# Nanobody substitutions at the surface of RecX

Target, the regulatory protein RecX from Gammaproteobacteria: MSESADIRRAAMNLLARREHSRQELFEKLQRRFSQELVDPELDRLADENLQSDERFTESFIRSRLARYQGPARIRGELRQRGVQEALYERVLSGIPVDWFALLAELNQRKFAGAPAANAAEKARRIRFFQYRGFSFDQISSLMD

Starting nanobody (VHH): EVQLVESGGGLVQAGGSLRLSCVASGIINISGLYAWYRQPPGNERDWVATIFRKTTEYADSVKGRFTVSRDNAKNTLYLQMNSLEPEDTATYYCWDREDKIWGQGTLVTVSS

Structure prediction before any mutation:
């Protein structure tokens, strides 16, 4: 049995549970196997469509939307997982998202729609929403 | 919502065969990934086999003995288990990756 077959089985075990980006698989597999052997196997899995950065990206975006994450954070996390910008921008554009509506729902869940008591509280809320990945324009529309 | 129901488990002597079925209550996703897992007594669930489109893959411990297949018209997944060994004793579960749904499991006991 070759180490290549062991790598393929390990990768398929990971992919059976959920989609993974190529970079995620690489980082997990290189803990057990040499990089020189992992890369060609990941190329084969992608060629066979068993692994797909595109499917991973769509699954990831939908998961993060369910957690009320804004567009800047979603983009940053996809970049960290090795997804190319052209790919995640295309996938994101194909998912109809009303970012203001998502932010408004987050605000309702977090603060029950209550206005900020003072300027310091307003500033804390703005920082919270920015950390969640919403833009200044989106937050300004909500807070004004 | 899709539900998965496994059947076909039972007691079998070592060297014997069983065929497990996993029937989906809804429409099976032809493009989706389905898998069989097993949980030996007192242990974690272990991956057994995957079917994804035309591709099948198997854990090393079952390769050559087990075959996974799918009948899309019947919304059914199968696991044909041949040359069974006592170490194959486990509760077998089917898994729908896209819907994140487990079946209830079917017990397979292989006596020596």
């Amino acid at each position: 049995m070759s180490e290549s077959a062991d790598i393929r089985r390990a990768a398929m075990n990971l992919l059976a549970r959920r989609e993974h980006s190529r970079q995620e698989l690489f980082e997990k597999l290189q803990r057990r196997f040499s990089q020189e052997l992992v890369d060609p196997e990941l190329d084969r899995l992608a060629d066979e469509n068993l692994q797909s950065d595109e499917r991973f990206t769509e699954s990831f975006i939908r998961s993060r939307l369910a957690r009320y994450q804004g567009p800047a954070r979603i983009r940053g996390e996809l970049r960290q997982r090795g997804v190319q910008e052209a790919l995640y921008e295309r996938v994101l554009s194909g998912i109809p998202v009303d970012w203001f509506a998502l932010l408004a729902e987050l605000n309702q869940r977090k603060f029950a729609g209550a206005p900020a008591a003072n300027a310091a509280e307003k500033a804390r809320r703005i920082r919270f929403f920015q950390y969640r990945g919403f833009s200044f324009d989106q937050i300004s529309s909500l807070m004004d | 919502e899709v539900q998965l129901v496994e059947s076909g488990g039972g007691l079998v002597q070592a060297g014997g065969s069983l065929r497990l079925s996993c029937v989906a209550s809804g429409i099976i996703n032809i493009s989706g990934l389905y898998a069989w897992y097993r949980q030996p007594p007192g242990n974690e669930r272990d991956w057994v086999a995957t079917i994804f489109r035309k591709t099948t893959e198997y854990a090393d411990s079952v390769k050559g003995r087990f075959t996974v297949s799918r009948d899309n018209a019947k919304n059914t997944l199968y696991l044909q288990m041949n040359s069974l060994e006592p170490e194959d004793t486990a509760t077998y579960y089917c898994w729908d990756r896209e819907d994140k749904i487990w079946g209830q499991g079917t017990l397979v006991t292989v006596s020596s």

The site on RecX is mostly helical. One helix presents the nonpolar M12, L15 and A16 among the positively charged R8, R9 and R17, then runs into a loop bearing R18 and E19. A second stretch, including L50 and R55, lies alongside.

The starting nanobody meets the first helix with L33 in CDR1 and the framework aromatics Y37 and W47. Its CDR2 spans both stretches, and its CDR3 sits where the helix turns into the loop. Numbering is sequential along each chain and follows no antibody scheme. All structures and outcomes here are computed, and none has been confirmed by experiment.

## L33I/E57D/R97D

Is predicted binding lost with L33I/E57D/R97D?

Result: Yes, it declines sharply from the starting design, which remains the running best. Beforehand, binder L33 rests on target A16, binder E57 forms a salt bridge with target R8, and binder R97 in CDR3 forms another with target E19. The variant cannot be placed reliably, so its contacts are unknown. An aspartate facing E19 could turn attraction into repulsion, but any of the substitutions may contribute.

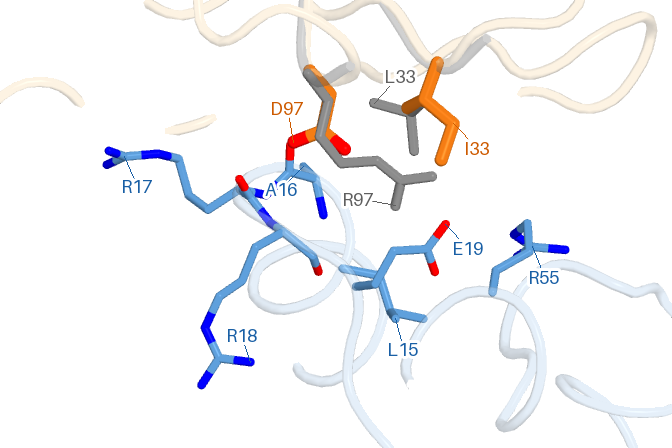
R97D and L33I are laid onto the earlier pose near target A16, E19 and R55, with old side chains gray, new ones orange and target residues blue. Only one of the repeated predictions is pictured each time, with dashes for its possible hydrogen bonds; a bond that most other predictions lack is treated as absent in the text.

## T50I

Does modelled binding survive T50I intact?

Result: Yes, and it improves. Binder T50 in CDR2 only grazes target M12 and A16, whereas isoleucine settles against both. Trading a hydroxyl for a larger hydrocarbon group probably fills the space over this nonpolar patch better. T50I is carried forward into the running best.

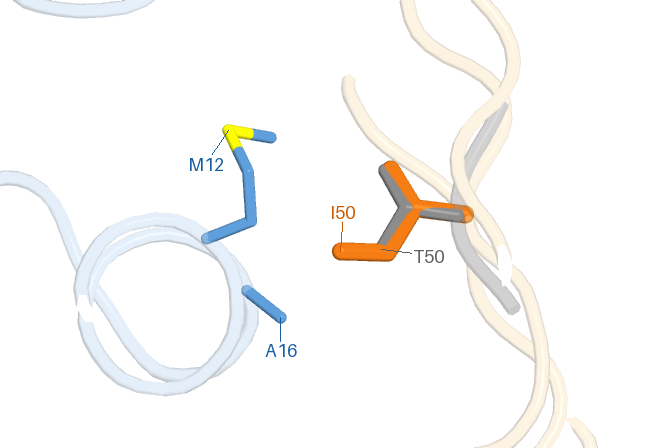
T50I is shown beside target M12 and A16.

## E57D

Would you expect E57D to loosen this binder's hold on the target?

Result: Yes, the predicted hold loosens. Binder E57 in CDR2 both pairs with target R8 and lies against target M12. Aspartate, one methylene shorter, keeps the salt bridge but loses the M12 contact, which suggests that reach matters here as well as charge. The running best keeps E57.

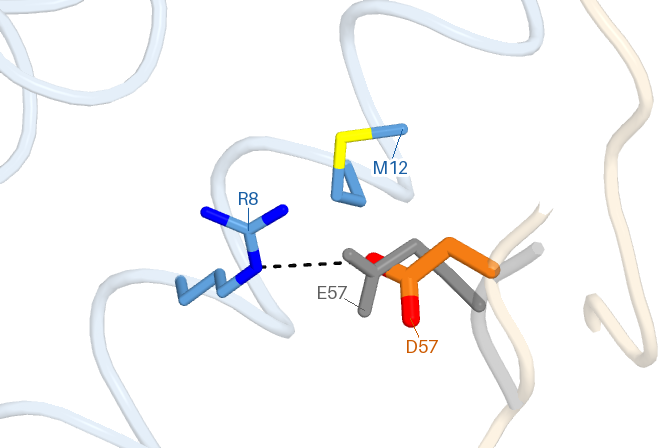
E57D is shown with target R8 and M12.

## L33R/R53H/Y58A

What's L33R/R53H/Y58A likely to do to binding?

Result: Likely diminish it greatly. In the running best, binder L33 touches target A16, while in CDR2, R53 sits near the similarly charged target R55 and Y58 makes no lasting contact. No dependable arrangement emerges for the variant, and it is dropped. A charged arginine may suit the surface at A16 poorly, though its effect cannot be separated from the others.

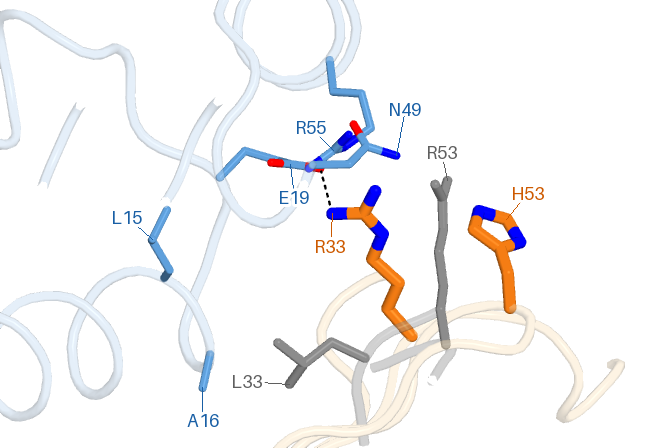
L33R and R53H are shown with target L15, A16, E19, N49 and R55.

## Y34M/E57D/R97D

Is computed binding lost with Y34M/E57D/R97D?

Result: Yes, it falls far below that of the running best. Binder Y34 in CDR1 has no regular target partner, but E57 and R97 each hold a salt bridge, and the variant finds no convincing placement. E57D is already unfavorable alone. The larger loss here may come from the charge reversal opposite target E19, although Y34M is not ruled out.

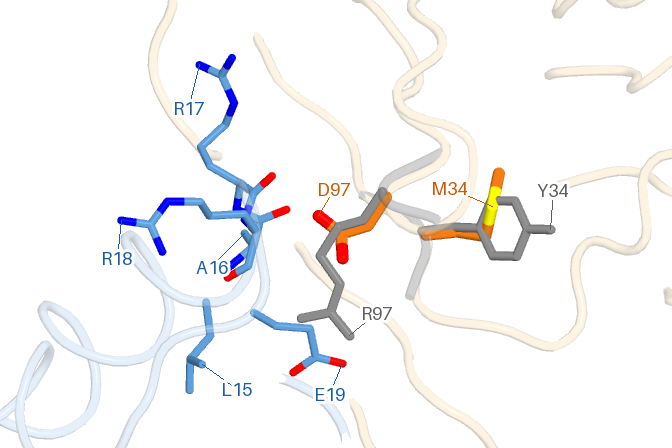
R97D and Y34M are overlaid on the earlier pose beside target L15 through E19.

## R97V

Does predicted binding survive R97V intact?

Result: No, it weakens drastically. Besides pairing with target E19, binder R97 hydrogen-bonds to the backbone of target L15 and lies along A16 through E19. With valine, the complex has no trustworthy geometry. This single substitution isolates the importance of position 97, where a short, branched hydrocarbon presumably lacks the required reach and polar groups. R97 stays.

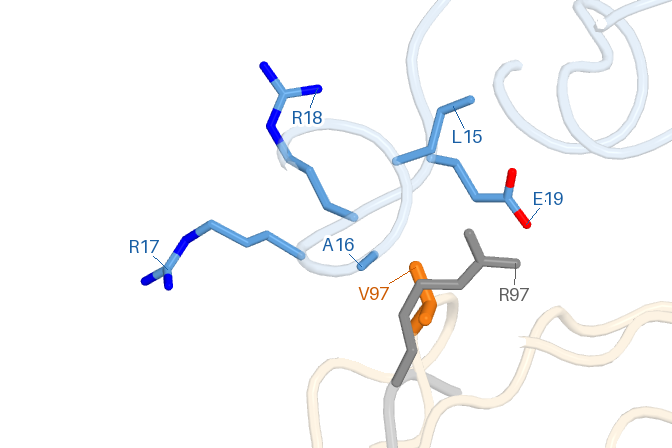
R97V is shown against target L15 through E19.

## R97M

Would you expect R97M to loosen the nanobody's grip?

Result: Yes, the modelled grip loosens greatly. Methionine is long and flexible, but it cannot reproduce arginine's salt bridge to target E19 or donate a hydrogen bond to the L15 backbone. Again the binder has no reliable placement. Length alone appears insufficient, pointing to arginine's charged tip, and the running best is unchanged.

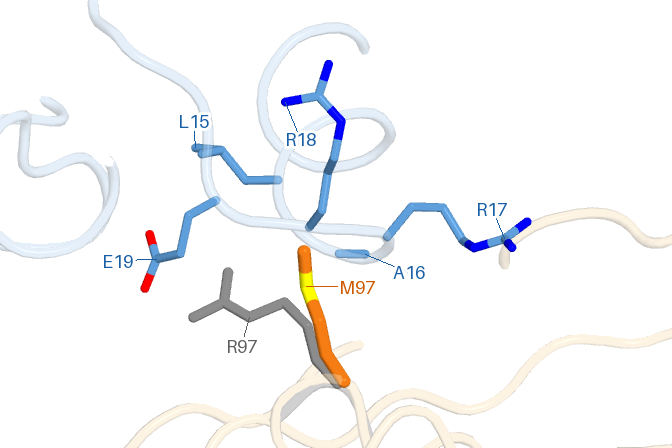
R97M is superimposed on the earlier pose beside target L15 through E19.

## I50T/F52H/E57A

What's I50T/F52H/E57A likely to do to binding?

Result: Likely diminish it by a wide margin, so these CDR2 substitutions are not kept. Binder position 50 retains target M12 but lets go of A16. Binder F52 leans on target L50 and R55, whereas histidine only brushes E19, N49 and R55. Alanine at 57 touches target L50 but gives up the R8 salt bridge and M12.

The whole nanobody also shifts. Its Y37 trades contact with target R17 for a hydrogen bond to N13, and its D46 pairs with target R9. These gains apparently fail to offset the losses.

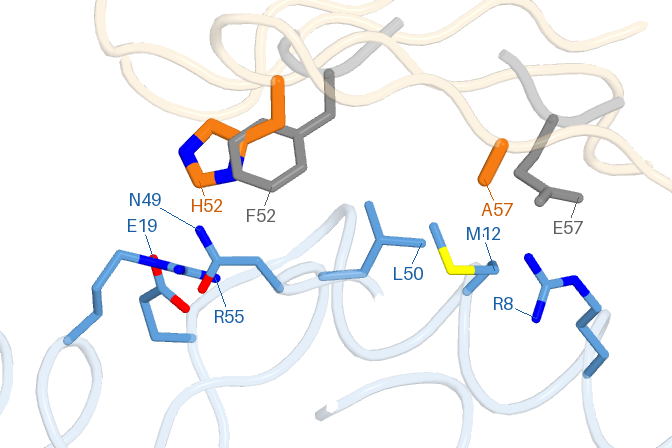
F52H and E57A are shown with target R8, M12, E19, N49, L50 and R55.

## R53N

Is predicted binding lost with R53N?

Result: No, it's preserved at about the same level. Binder R53 places a positive charge near target R55, while asparagine makes no persistent contact. Removing the apparent repulsion brings no clear benefit, so it probably costs little in this pose. The running best retains R53.

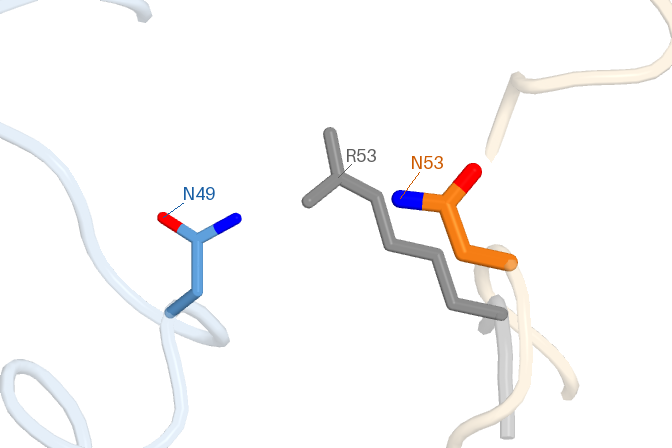
R53N is shown near target N49.

## L33F/I50V/T55N

Does computed binding survive L33F/I50V/T55N intact?

Result: No, it weakens severely, and the variant is set aside. Phenylalanine at binder position 33 extends its contact from target A16 to M12 and L15 as well. Valine at 50 keeps M12 but loses A16, and position 55 in CDR2 touches target L50 before and after. The ring may crowd the helix, but the contacts do not clearly explain so large a drop.

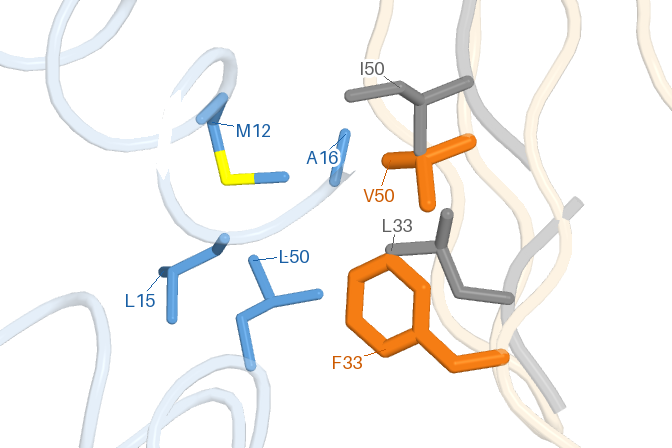
L33F and I50V are shown with target M12, L15, A16 and L50.

## T55I/E57R/A59S

Would you expect T55I/E57R/A59S to loosen the hold on RecX?

Result: No, it tightens the predicted hold. Binder position 57 gives up the R8 salt bridge and the M12 contact. As arginine it pairs with target E48 and rests on L50, despite staying near the positive R8. Position 55 goes from firm contact with target L50 to skimming E48, N49 and L50, and position 59 loses a faint contact with target R9.

Elsewhere, binder Y37 gains a hydrogen bond to the target N13 backbone and contact with A16, and binder D46 pairs with R9. Binder I50 and F52 release A16 and L50, respectively. The gain may reflect this broader rearrangement, and all three CDR2 substitutions enter the running best together.

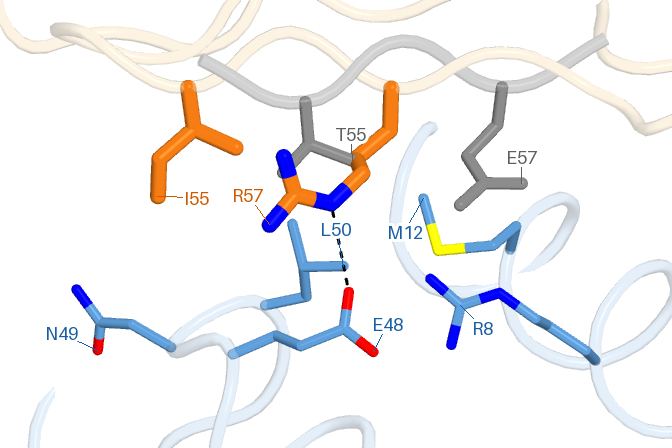
E57R and T55I are shown with target R8, M12, E48, N49 and L50.

## R57Q/W95R/R97H

What's R57Q/W95R/R97H likely to do to binding?

Result: Likely diminish it steeply. Binder W95 in CDR3 lies against target R17 and hydrogen-bonds to the backbone of A16 and R17, while binder R57 and R97 pair with target E48 and E19. The variant has no credible docked position and is dropped. It removes both salt-bridging arginines and puts a positive charge by R17, any of which could hurt.

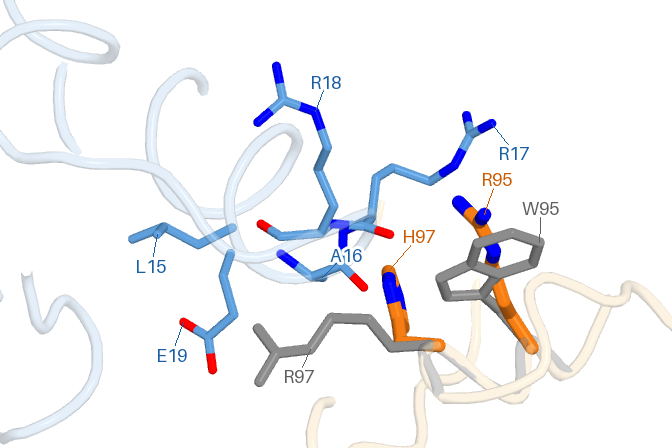
R97H and W95R are laid onto the earlier pose beside target L15 through E19.

## L33V/A35D/R97E

Is modelled binding lost with L33V/A35D/R97E?

Result: Yes, it declines heavily, leaving the running best as it is. Binder L33 sits on target A16, its CDR1 neighbor A35 just reaches the same residue, and R97 pairs with target E19. The new contacts cannot be determined. Plausible liabilities are an aspartate against the nonpolar A16 and a glutamate facing E19.

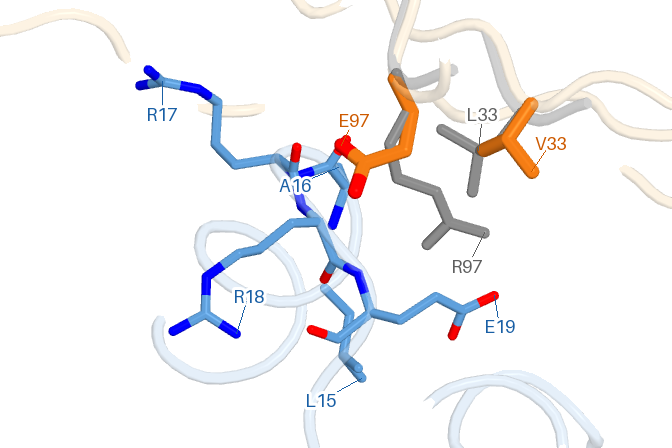
R97E and L33V are overlaid on the earlier pose with target L15 through E19.

## L33F/R53Y/K100T

Does predicted binding survive L33F/R53Y/K100T intact?

Result: No, it weakens. Binder position 33 touches target A16 as either leucine or phenylalanine. Tyrosine at 53 removes the charge near target R55 without finding a partner, and position 100 in CDR3 has no stable contact in either form. These contacts leave the decline unexplained, and the variant is not kept.

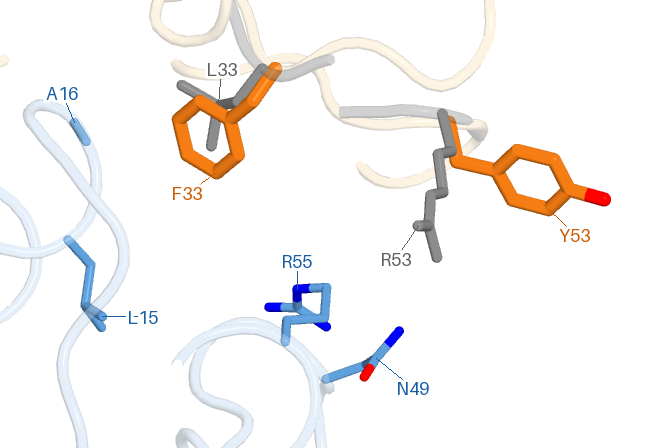
L33F and R53Y are shown with target L15, A16, N49 and R55.

## I50V/W95Y/K100H

Would you expect I50V/W95Y/K100H to loosen this binder's hold?

Result: Yes, the computed hold becomes much looser. In the running best, which stands, binder I50 contacts target M12, W95 engages target A16 and R17, and K100 has no consistent partner. The variant's placement is uncertain. Tyrosine may fail to match tryptophan's shape and hydrogen bonding, but that substitution is not tested alone.

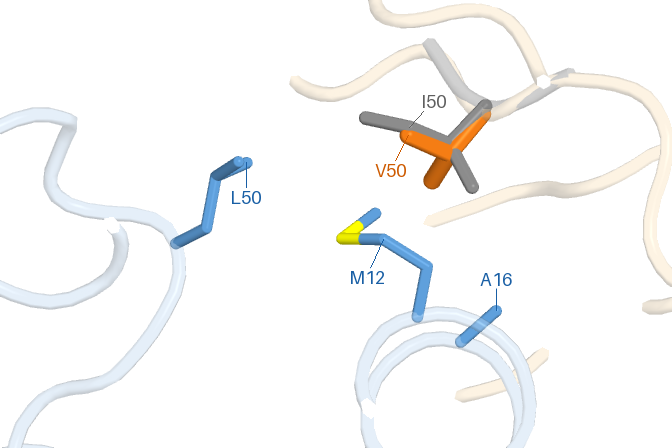
I50V is superimposed on the earlier pose near target M12, A16 and L50.

## L33G/I50V/R57E

What's L33G/I50V/R57E likely to do to binding?

Result: Likely enhance it. Glycine at binder position 33 gives up target A16, and position 50, now valine, moves its contact from M12 to A16. Glutamate at 57 restores the R8 salt bridge and touches both M12 and L50, although it lies near the negative target E48.

Binder W47 also gains contact with A16, R53 with R55, and I55 with N49. In exchange, binder W95 loses its hydrogen bond to A16, and R97 no longer lies along R17 and R18. Less bulk may let the nanobody seat better on the helix, but no single substitution can take the credit. All three are carried forward.

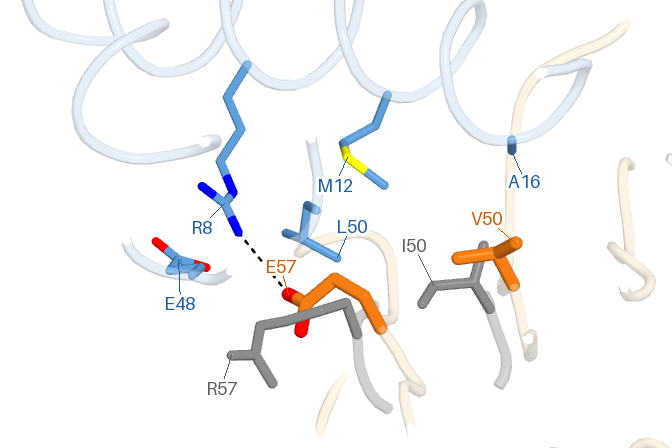
R57E and I50V are shown with target R8, M12, A16, E48 and L50.

## A35L/F52Y/E57T

Is predicted binding lost with A35L/F52Y/E57T?

Result: Yes, it declines dramatically. Binder A35 now fits against target A16, F52 against target R55, and E57 spans target R8, M12 and L50. The variant yields no dependable complex and is discarded. Leucine may overfill the space at A16, and threonine lacks glutamate's charge and reach, while the role of the tyrosine is unresolved.

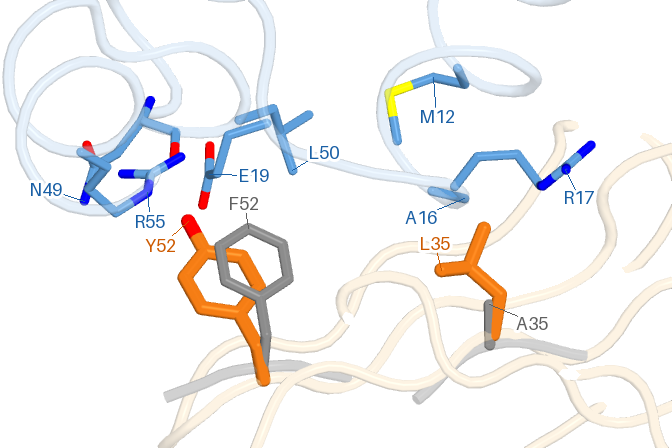
F52Y and A35L are laid onto the earlier pose near target A16, L50 and R55.

## The best design and what RecX favors

Best design overall: EVQLVESGGGLVQAGGSLRLSCVASGIINISGGYAWYRQPPGNERDWVAVIFRKITEYSDSVKGRFTVSRDNAKNTLYLQMNSLEPEDTATYYCWDREDKIWGQGTLVTVSS

This nanobody differs from the start by L33G/T50V/T55I/A59S. Its predicted binding is far better, and its interface is modelled with confidence.

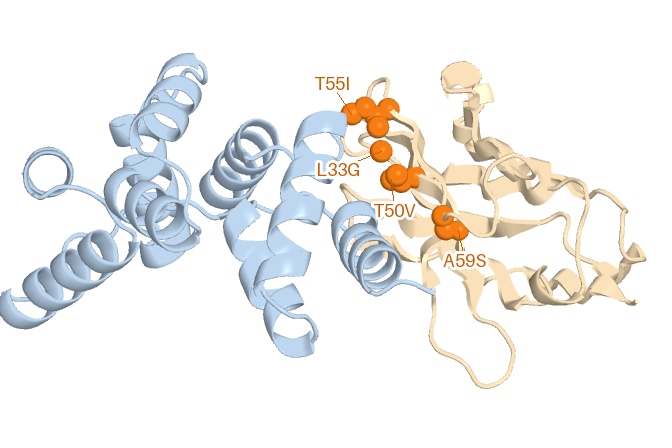
The final complex has RecX in pale blue and the nanobody in pale orange, with side chains that differ from the start as orange spheres.

The predictions most clearly favor arginine at binder position 97, where it pairs with target E19 and hydrogen-bonds to the backbone of L15 and A16. Every variant that replaces it fares far worse. They also favor keeping binder W95 against target R17, although that evidence comes from combined substitutions.

Around target M12 and A16, the favored surface is nonpolar and closely fitted, with binder A35 and V50 beside glycine at 33. The framework supplies much of the rest: Y37, W47 and W102 cover the helix, and D46 pairs with target R9.

In CDR2, the predictions favor a long charged side chain at 57 that combines a salt bridge with nonpolar contact, either glutamate toward target R8 or, with accompanying changes, arginine toward target E48. In the best design, binder F52 and R53 rest on target R55, R53 also pairs with target E58, and I55 meets target N49.

The changes to avoid are replacing R97 and shortening E57 to aspartate. More tentatively, the predictions also disfavor added bulk or charge at binder positions 33 and 35, and replacements for F52 or W95.